The target was a gene transfer agent family protein from Hyphomicrobiales.

Target sequence: MTAIKSPVHRAFFGDKDYDFSLAPELIDELERLTGCGVGKLCKRFFAGDFGFREVLNIIRLGLIGGGETPKAAASLVAAYGERRPIMETYPLAVAILETLALGKATNTEEEG

Starting nanobody, numbered sequentially along the chain: EVQLVESGGGLVQAGGSLRLSCVASGINVENSIIAWYRQPPGNERDWVATIIRRLILYADSVKGRFTVSRDNAKNTLYLQMNSLEPEDTATYYCWDITNNIWGQGTLVTVSS

Predicted complex (target, then binder):
């Protein structure tokens, strides 16, 4: 019996493809950091209502849930996210929240 | 190369209807998060609607009057605008959030 895993979004970020996932404990941390329930946060982001730090926190926590250590995730965001135009990072944050809210996209191939 | 091309704009009297099209190339609209925005003359761009898989979100100002639909075979997103008001006058854009690509826009003018 295999435990159900949180949905994963794969995307290029900085230097290669990474996995992004918001497991339950990371959702808790995201709600603490943003002061916003995850449902409302998703709706805001899907409507173009976001904050600079919110975008970066979604990406960083997503990287942790995708398998990066907290220090590695912070380093990646510092290197490839913090100084980029926000319209380059916001779409990734939206995609991570989409995957959290709706699961993996229908075009995803499954590997046993 | 990813492109979005809007069409269907024009002059219409208040109470009338128009259907806008957003034709995509280089991407599949089915797998993208796409938003409609509009820019009234002399004003900032306003969010109109977002389609994300089967979920469609609308701005309060257009809810009940505007409907988004998608034709995957034609790789096209539609915005059906009913009960148009002079306040709906704007250049309408589609934005592929997933790939951060904007269309050129199509002008809608609603006369009294």
């Amino acid at each position: 019996m295999t435990a159900i895993k949180s949905p994963v979004h794969r995307a290029f970020f900085g230097d290669k493809d990474y996995d992004f996932s918001l497991a339950p404990e990371l959702i808790d941390e995201l709600e603490r950091l943003t002061g916003c329930g995850v449902g409302k946060l998703c709706k805001r982001f899907f409507a173009g209502d976001f904050g600079f730090r919110e975008v970066l926190n979604i990406i960083r926590l997503g990287l942790i849930g995708g398998g990066e250590t907290p220090k590695a995730a912070a380093s990646l965001v510092a290197a490839y996210g913090e100084r980029r135009p926000i319209m380059e990072t916001y779409p990734l944050a939206v995609a991570i929240l989409e995957t959290l809210a709706l699961g993996k996209a229908t075009n995803t191939e499954e590997e046993g | 190369e990813v492109q979005l091309v809007e069409s269907g704009g024009g002059l219409v009297q208040a109470g009338g209807s128009l259907r806008l099209s957003c034709v995509a190339s280089g991407i599949n609209v089915e797998n993208s998060i796409i938003a409609w925005y509009r820019q009234p003359p002399g004003n900032e761009r306003d969010w109109v609607a977002t389609i994300i898989r089967r979920l469609i979100l609308y701005a309060d100002s257009v809810k009940g009057r505007f409907t988004v639909s998608r034709d995957n075979a034609k790789n096209t997103l539609y915005l059906q605008m009913n009960s148009l008001e002079p306040e709906d006058t704007a250049t309408y854009y589609c934005w592929d959030i997933t790939n951060n690509i904007w269309g050129q826009g199509t002008l809608v003018t609603v006369s009294s």

All structures and binding outcomes here were computed predictions, with no affinity measurements behind them.

## Candidate 1

Mutating the binder's Ile52 to Leu and Asn100 to His was predicted to render it less potent than the running best, the starting design. Ile52, in CDR2, had rested against target Phe46, Glu98 and Leu102, and Asn100, in CDR3, against target Met87. The variant could not be placed reliably, leaving the cause unclear.

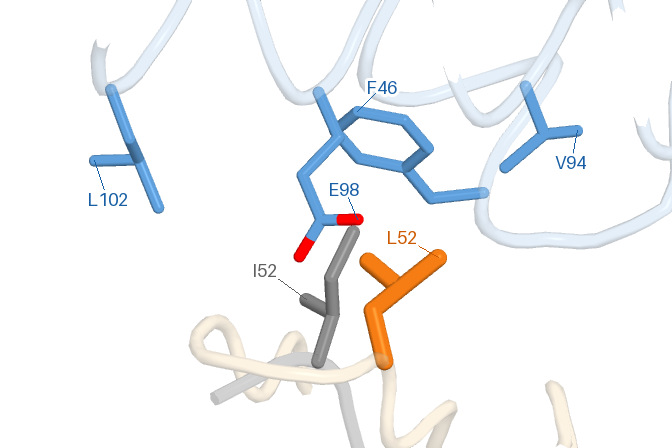
Ile52 to Leu near target Phe46, Glu98 and Leu102, with the old side chain gray, the new orange and the target blue. Here and below, any dashes link polar atoms that lie close in one sampled model; the text follows the consensus of the predictions, so the two can differ.

## Candidate 2

Taken together, Asn31 to Val, Leu55 to Met and Leu57 to Phe were expected to tighten binding, and all were kept. In CDR2, Met55 reached target Leu102, where leucine had made no steady contact, and Phe57 put an aromatic ring against target Phe46. Both plausibly covered this hydrophobic patch better. Val31, in CDR1, only grazed the target, while binder Asn100 gained contact with target Pro91.

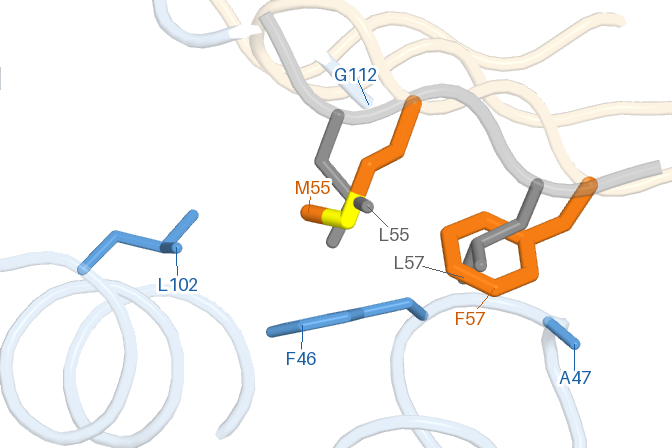
Leu57 to Phe and Leu55 to Met near target Phe46, Ala47 and Leu102.

## Candidate 3

With Glu30 to Arg and Thr98 to Arg, the variant was a far better predicted binder and became the running best. Neither original residue had held a steady contact. Binder Arg98, in CDR3, formed a salt bridge with target Glu98, already the partner of binder Arg53. Arg30 brushed target Asn107, Thr108 and Glu109. Both mutations probably suited these acidic surroundings, though their shares could not be separated.

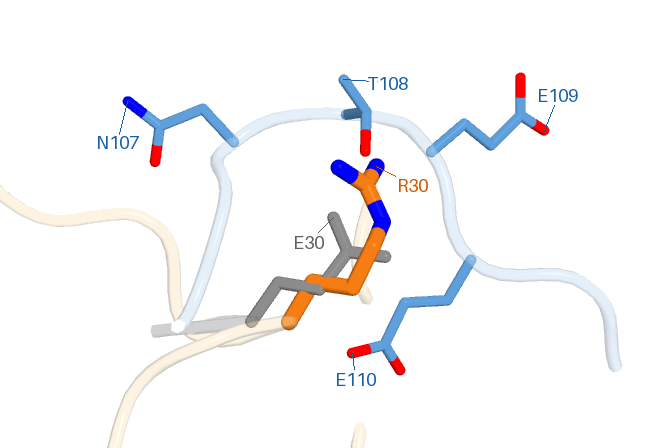
Glu30 to Arg near target Asn107, Thr108, Glu109 and Glu110.

## Candidate 4

The variant with Arg30 to Tyr, Phe57 to Tyr and Asn100 to Gly looked far worse than the running best in the prediction. Tyr30 lost the light contact with the target's acidic tail, and Gly100 had no side chain to meet target Pro91. Tyr57 kept target Lys43 and Phe46 but not Ala47. These small losses may have added up.

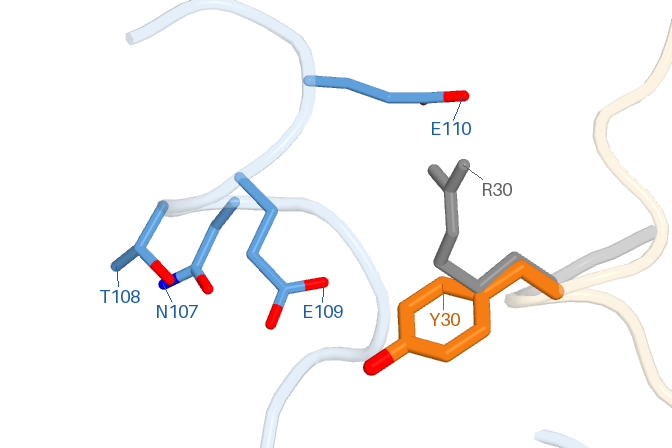
Arg30 to Tyr near target Asn107, Thr108, Glu109 and Glu110.

## Candidate 5

With Val31 to His, Met55 to Leu and Asn100 to Glu, the modelled nanobody bound far worse than the running best. His31 gave up valine's contact with target Thr106, and Leu55 kept target Leu102 but lost Phe46. Glu100 touched target Met87 and Pro91, perhaps an unfavorable setting for a charge. Binder Phe57 and Trp95 also lost target Ala47 and Pro91, respectively.

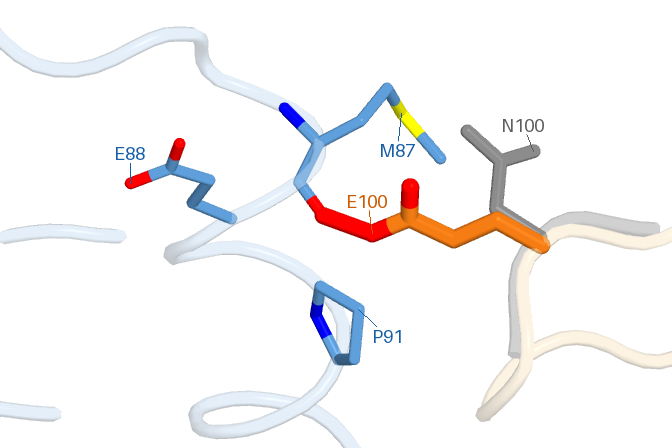
Asn100 to Glu near target Met87, Glu88 and Pro91, with the old binder laid onto the new pose.

## Candidate 6

Arg53 to His, Phe57 to His and Arg98 to Ser were predicted to leave the binder far less potent than the running best. No dependable pose emerged. Besides pairing with target Glu98, Arg53 had hydrogen-bonded to the backbone of target Leu102 and Gly103. Short, mostly neutral histidine probably could not do both, and serine could not replace Arg98's salt bridge.

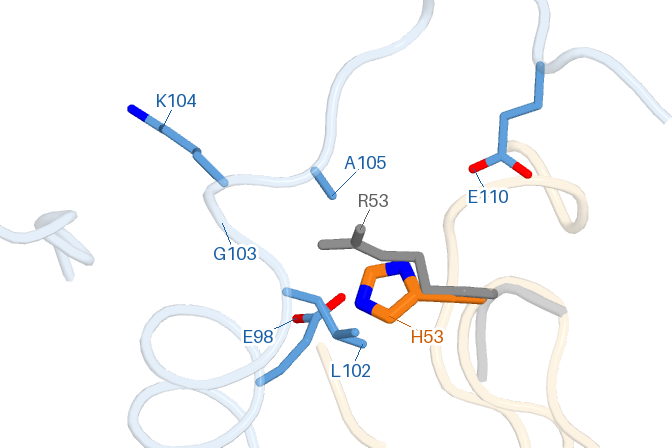
Arg53 to His near target Glu98, Leu102 and Gly103, overlaid on the earlier pose.

## Candidate 7

As a pair, Ile33 to His and Arg53 to Ser were expected to weaken binding greatly relative to the running best. Ile33, in CDR1, had lain against target Glu98. The new arrangement was uncertain, but serine lacked both arginine's charge and the length that had let it lie along target Leu102 and Ala105.

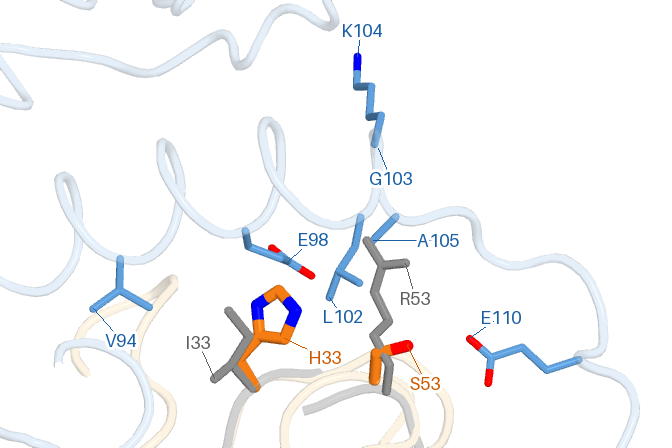
Arg53 to Ser and Ile33 to His near target Glu98, Leu102 and Ala105, overlaid on the earlier pose.

## Candidate 8

Carrying Ile33 to Phe and Arg98 to Tyr, the variant was a far worse predicted binder than the running best. Both original residues had met target Glu98. With no trustworthy pose, crowding by the rings and loss of the salt bridge remained only possible explanations.

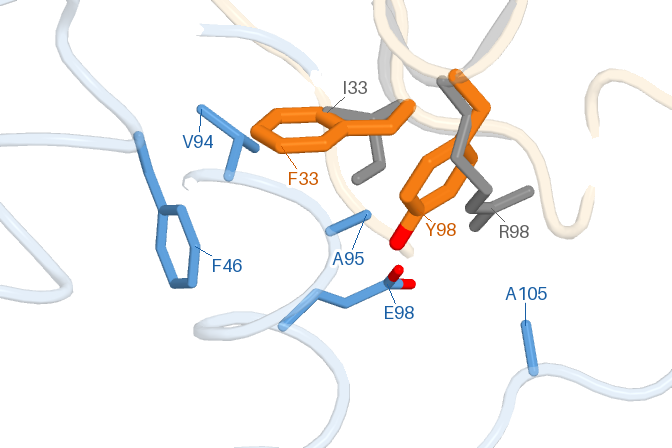
Arg98 to Tyr and Ile33 to Phe near target Val94, Ala95 and Glu98, overlaid on the earlier pose.

## Candidate 9

The variant with Thr50 to Asp and Arg53 to Tyr looked like a worse binder than the running best when modelled, and it docked differently. Thr50, in CDR2, had hydrogen-bonded to the backbone of target Phe46, whereas Asp50 lay against target Pro91. Tyr53 met target Phe46 and Val94 and hydrogen-bonded to Glu98, but this neutral bond apparently did not make up for what was lost.

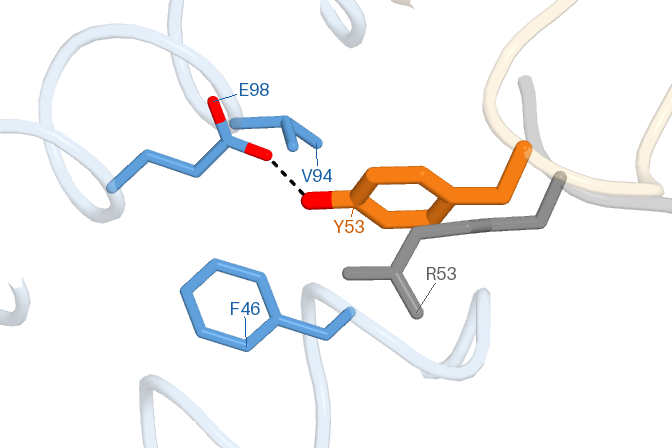
Arg53 to Tyr near target Phe46, Val94 and Glu98, with the old binder laid onto the new pose.

## Candidate 10

With Arg30 to Phe, Arg53 to Leu and Phe57 to Tyr, the nanobody was computed to bind far worse than the running best. Its placement was unresolved. Leucine might have mimicked Arg53's nonpolar contact with target Leu102, but could offer neither a salt bridge nor side-chain hydrogen bonds. Phe30 removed further positive charge.

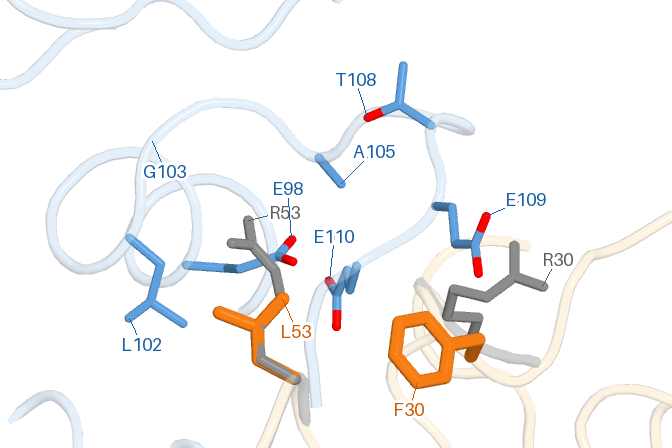
Arg53 to Leu and Arg30 to Phe near target Glu98, Leu102 and Glu109, overlaid on the earlier pose.

## Candidate 11

Thr50 to Val and Arg98 to Gly were predicted to make the binder far less potent than the running best, and gave no reliable complex. Valine matched threonine's shape but lacked a hydroxyl to bond with the backbone of target Phe46. Glycine removed the charge facing target Glu98. Either loss could have mattered.

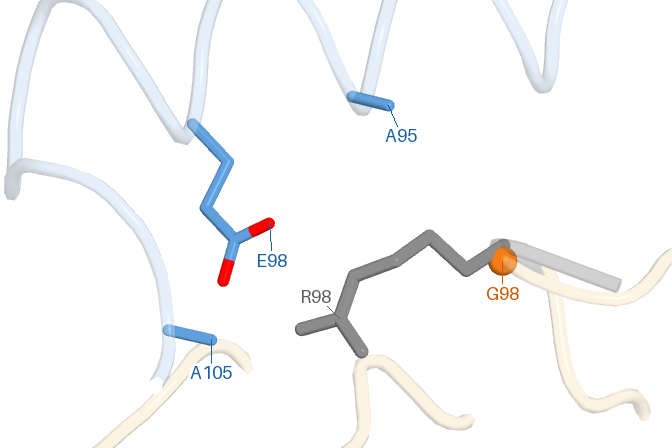
Arg98 to Gly near target Ala95, Glu98 and Ala105, overlaid on the earlier pose.

## Candidate 12

Combined, Val31 to Glu, Arg53 to Ser and Ile97 to Asn were expected to bind much less tightly than the running best. No convincing pose was found. Besides removing Arg53's bonds, the mutations put an acid where valine had met target Thr106 and a polar amide where Ile97, in CDR3, had covered nonpolar target Pro91 and Val94.

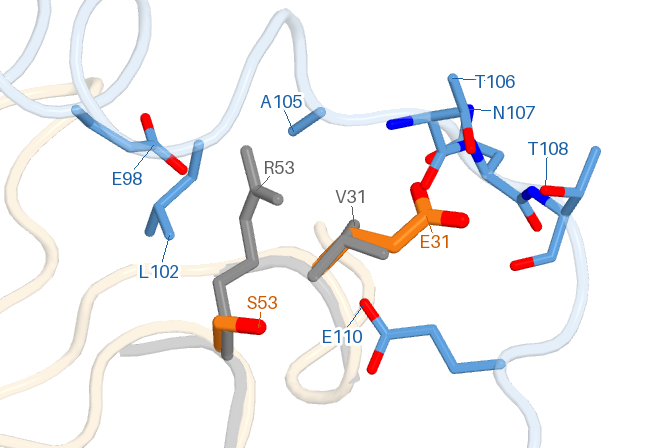
Arg53 to Ser and Val31 to Glu near target Glu98, Leu102 and Thr106, overlaid on the earlier pose.

## Candidate 13

With Trp95 to Tyr and Ile97 to Trp, the variant was a far worse predicted binder than the running best. Trp95, in CDR3, had spanned target Met87, Tyr90 and Pro91, with Ile97 alongside on target Pro91 and Val94. Shrinking one and enlarging the other may have spoiled the fit to this helix, though no dependable structure showed it.

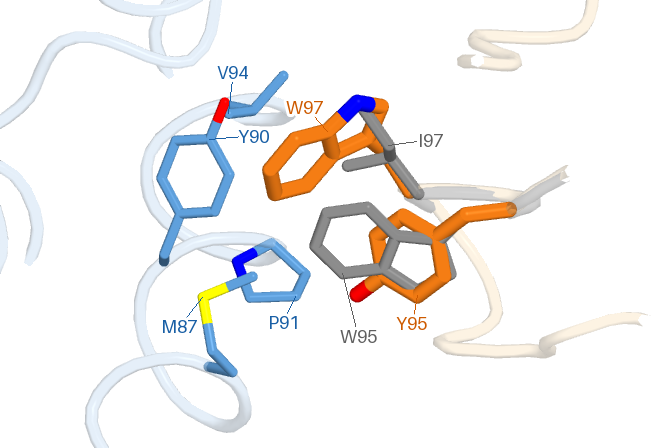
Ile97 to Trp and Trp95 to Tyr near target Met87, Tyr90, Pro91 and Val94, overlaid on the earlier pose.

## Candidate 14

The variant with Asn28 to Asp, Arg30 to Lys and Phe57 to Trp looked far weaker than the running best in the prediction, and its pose was uncertain. Asn28 and Arg30 had only skimmed the target near Asn107. Tryptophan may have been too bulky beside target Lys43, Phe46 and Ala47, but the contacts did not settle the cause.

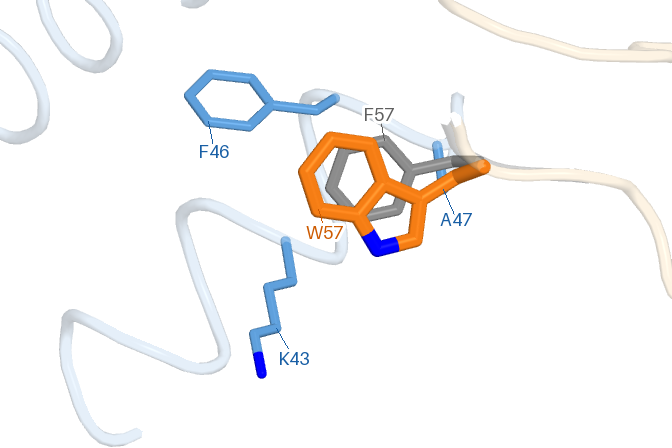
Phe57 to Trp near target Lys43, Phe46 and Ala47, overlaid on the earlier pose.

## Candidate 15

With Phe57 to Leu and Asn100 to Pro, the modelled nanobody bound worse than the running best. Leu57 lost target Ala47, and Pro100 met target Met87 instead of Pro91. Binder Trp95 lost target Tyr90 and Pro91, and Ile33 lost target Glu98. These losses apparently outweighed binder Tyr37's new hydrogen bond to the target Ala47 backbone and Ile97's contact with target Tyr90.

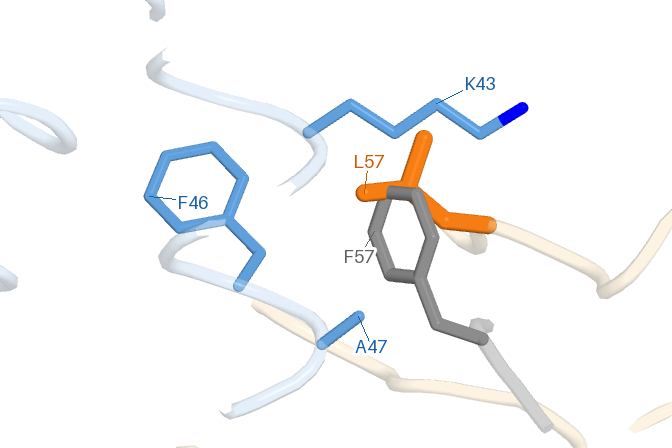
Phe57 to Leu near target Lys43, Phe46 and Ala47.

## Candidate 16

Ile33 to Leu, Ile34 to Leu and Ile52 to Val were predicted to render the binder more potent, and this became the running best. Leu33 still met target Glu98, and position 34 still made no steady contact. The smaller Val52 kept target Phe46 but released Glu98 and Leu102, while binder Met55 lost Phe46. The contacts did not explain the gain, although relief of crowding was possible.

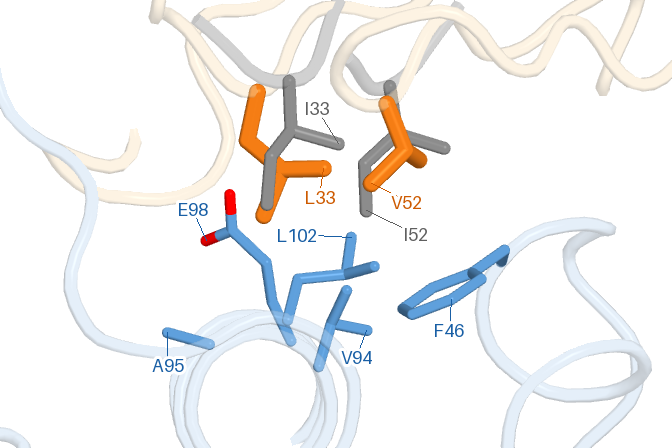
Ile52 to Val and Ile33 to Leu near target Phe46, Glu98 and Leu102.

## Candidate 17

Taken together, Arg30 to Asp, Val52 to Ile and Arg54 to His were expected to bind far less tightly than the running best. Ile52 regained target Glu98 and Leu102, and binder Tyr37 met target Met87, so added contacts were no guarantee of improvement. Asp30 lost arginine's slight contact with target Thr108 and Glu110. Position 54 had no steady contact either way, but losing positive charge at both sites may have hurt against this acidic surface.

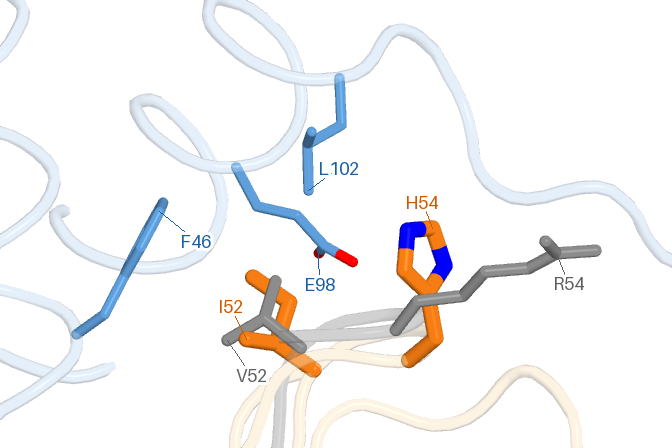
Val52 to Ile and Arg54 to His near target Phe46, Glu98 and Leu102.

## Candidate 18

With Val52 to Gly, Phe57 to Gly and Asn100 to Leu, the variant was a far worse predicted binder than the running best and could not be docked reliably. The glycines removed side chains that had enclosed target Phe46, probably costing hydrophobic burial. What leucine did in place of Asn100, beside target Pro91, was unknown.

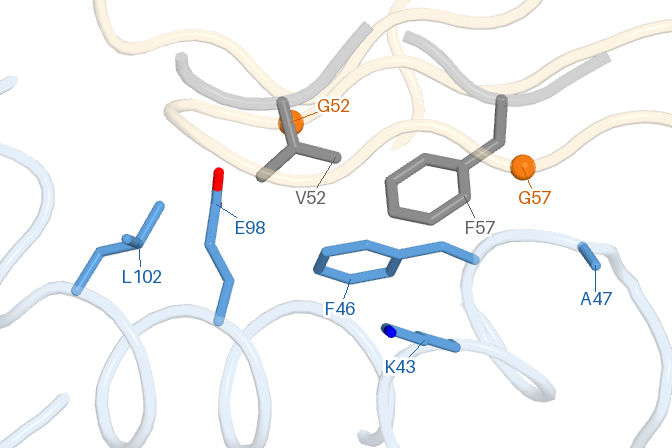
Phe57 to Gly and Val52 to Gly near target Lys43, Phe46 and Ala47.

## Candidate 19

The variant with Leu33 to His, Ile97 to Lys and Arg98 to His looked far worse than the running best when modelled, with no credible pose. The histidines were probably poor substitutes for the packing and salt bridge at target Glu98. Lysine brought a charge to the position that had faced nonpolar target Pro91 and Val94.

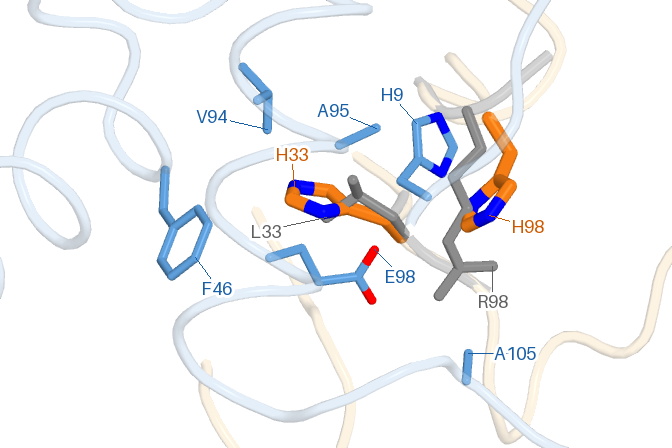
Arg98 to His and Leu33 to His near target Val94, Ala95 and Glu98, overlaid on the earlier pose.

## What the predictions favored

Candidate 16 was the best overall, combining its own mutations with those of candidates 2 and 3. Its interface was modelled with confidence, and its predicted binding was far better than the starting design's.

Final sequence: EVQLVESGGGLVQAGGSLRLSCVASGINVRVSLLAWYRQPPGNERDWVATIVRRMIFYADSVKGRFTVSRDNAKNTLYLQMNSLEPEDTATYYCWDIRNNIWGQGTLVTVSS

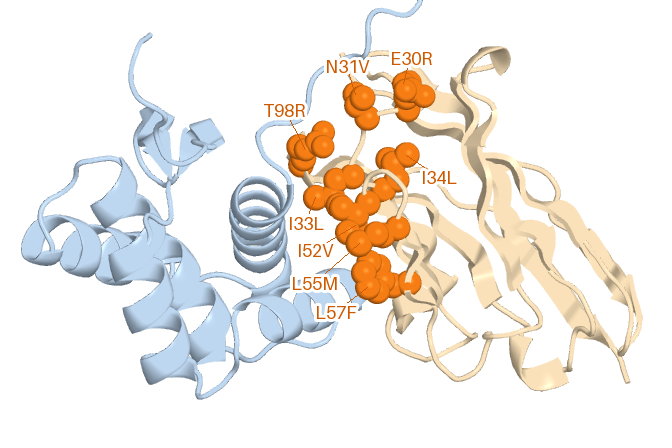
The final complex, with the target pale blue, the binder pale orange and side chains differing from the start as orange spheres.

The predictions favored arginines at binder positions 53 and 98, both paired with target Glu98, with Leu33 packed alongside. Arg53 also bonded to the backbone of target Leu102 and Gly103. Every candidate that replaced either arginine fared worse, although other mutations always came with it.

They also favored covering the target's hydrophobic patches. Compact Val52 and aromatic Phe57 met target Phe46, whose backbone bonded to Thr50, while Met55 covered target Leu102 and framework Trp47 met target Ala47. Broad Trp95 and aliphatic Ile97, edged by Asn100, covered target Met87, Tyr90, Pro91 and Val94. At the rim, binder Asn28 hydrogen-bonded to target Asn107, Val31 touched target Thr106, and Arg30 lay near the acidic tail.

The changes to avoid, as far as combined mutations could show, were new acidic residues, loss of the Thr50 hydroxyl, polar or bulky residues at binder positions 33 and 97, and removal of the side chains around target Phe46.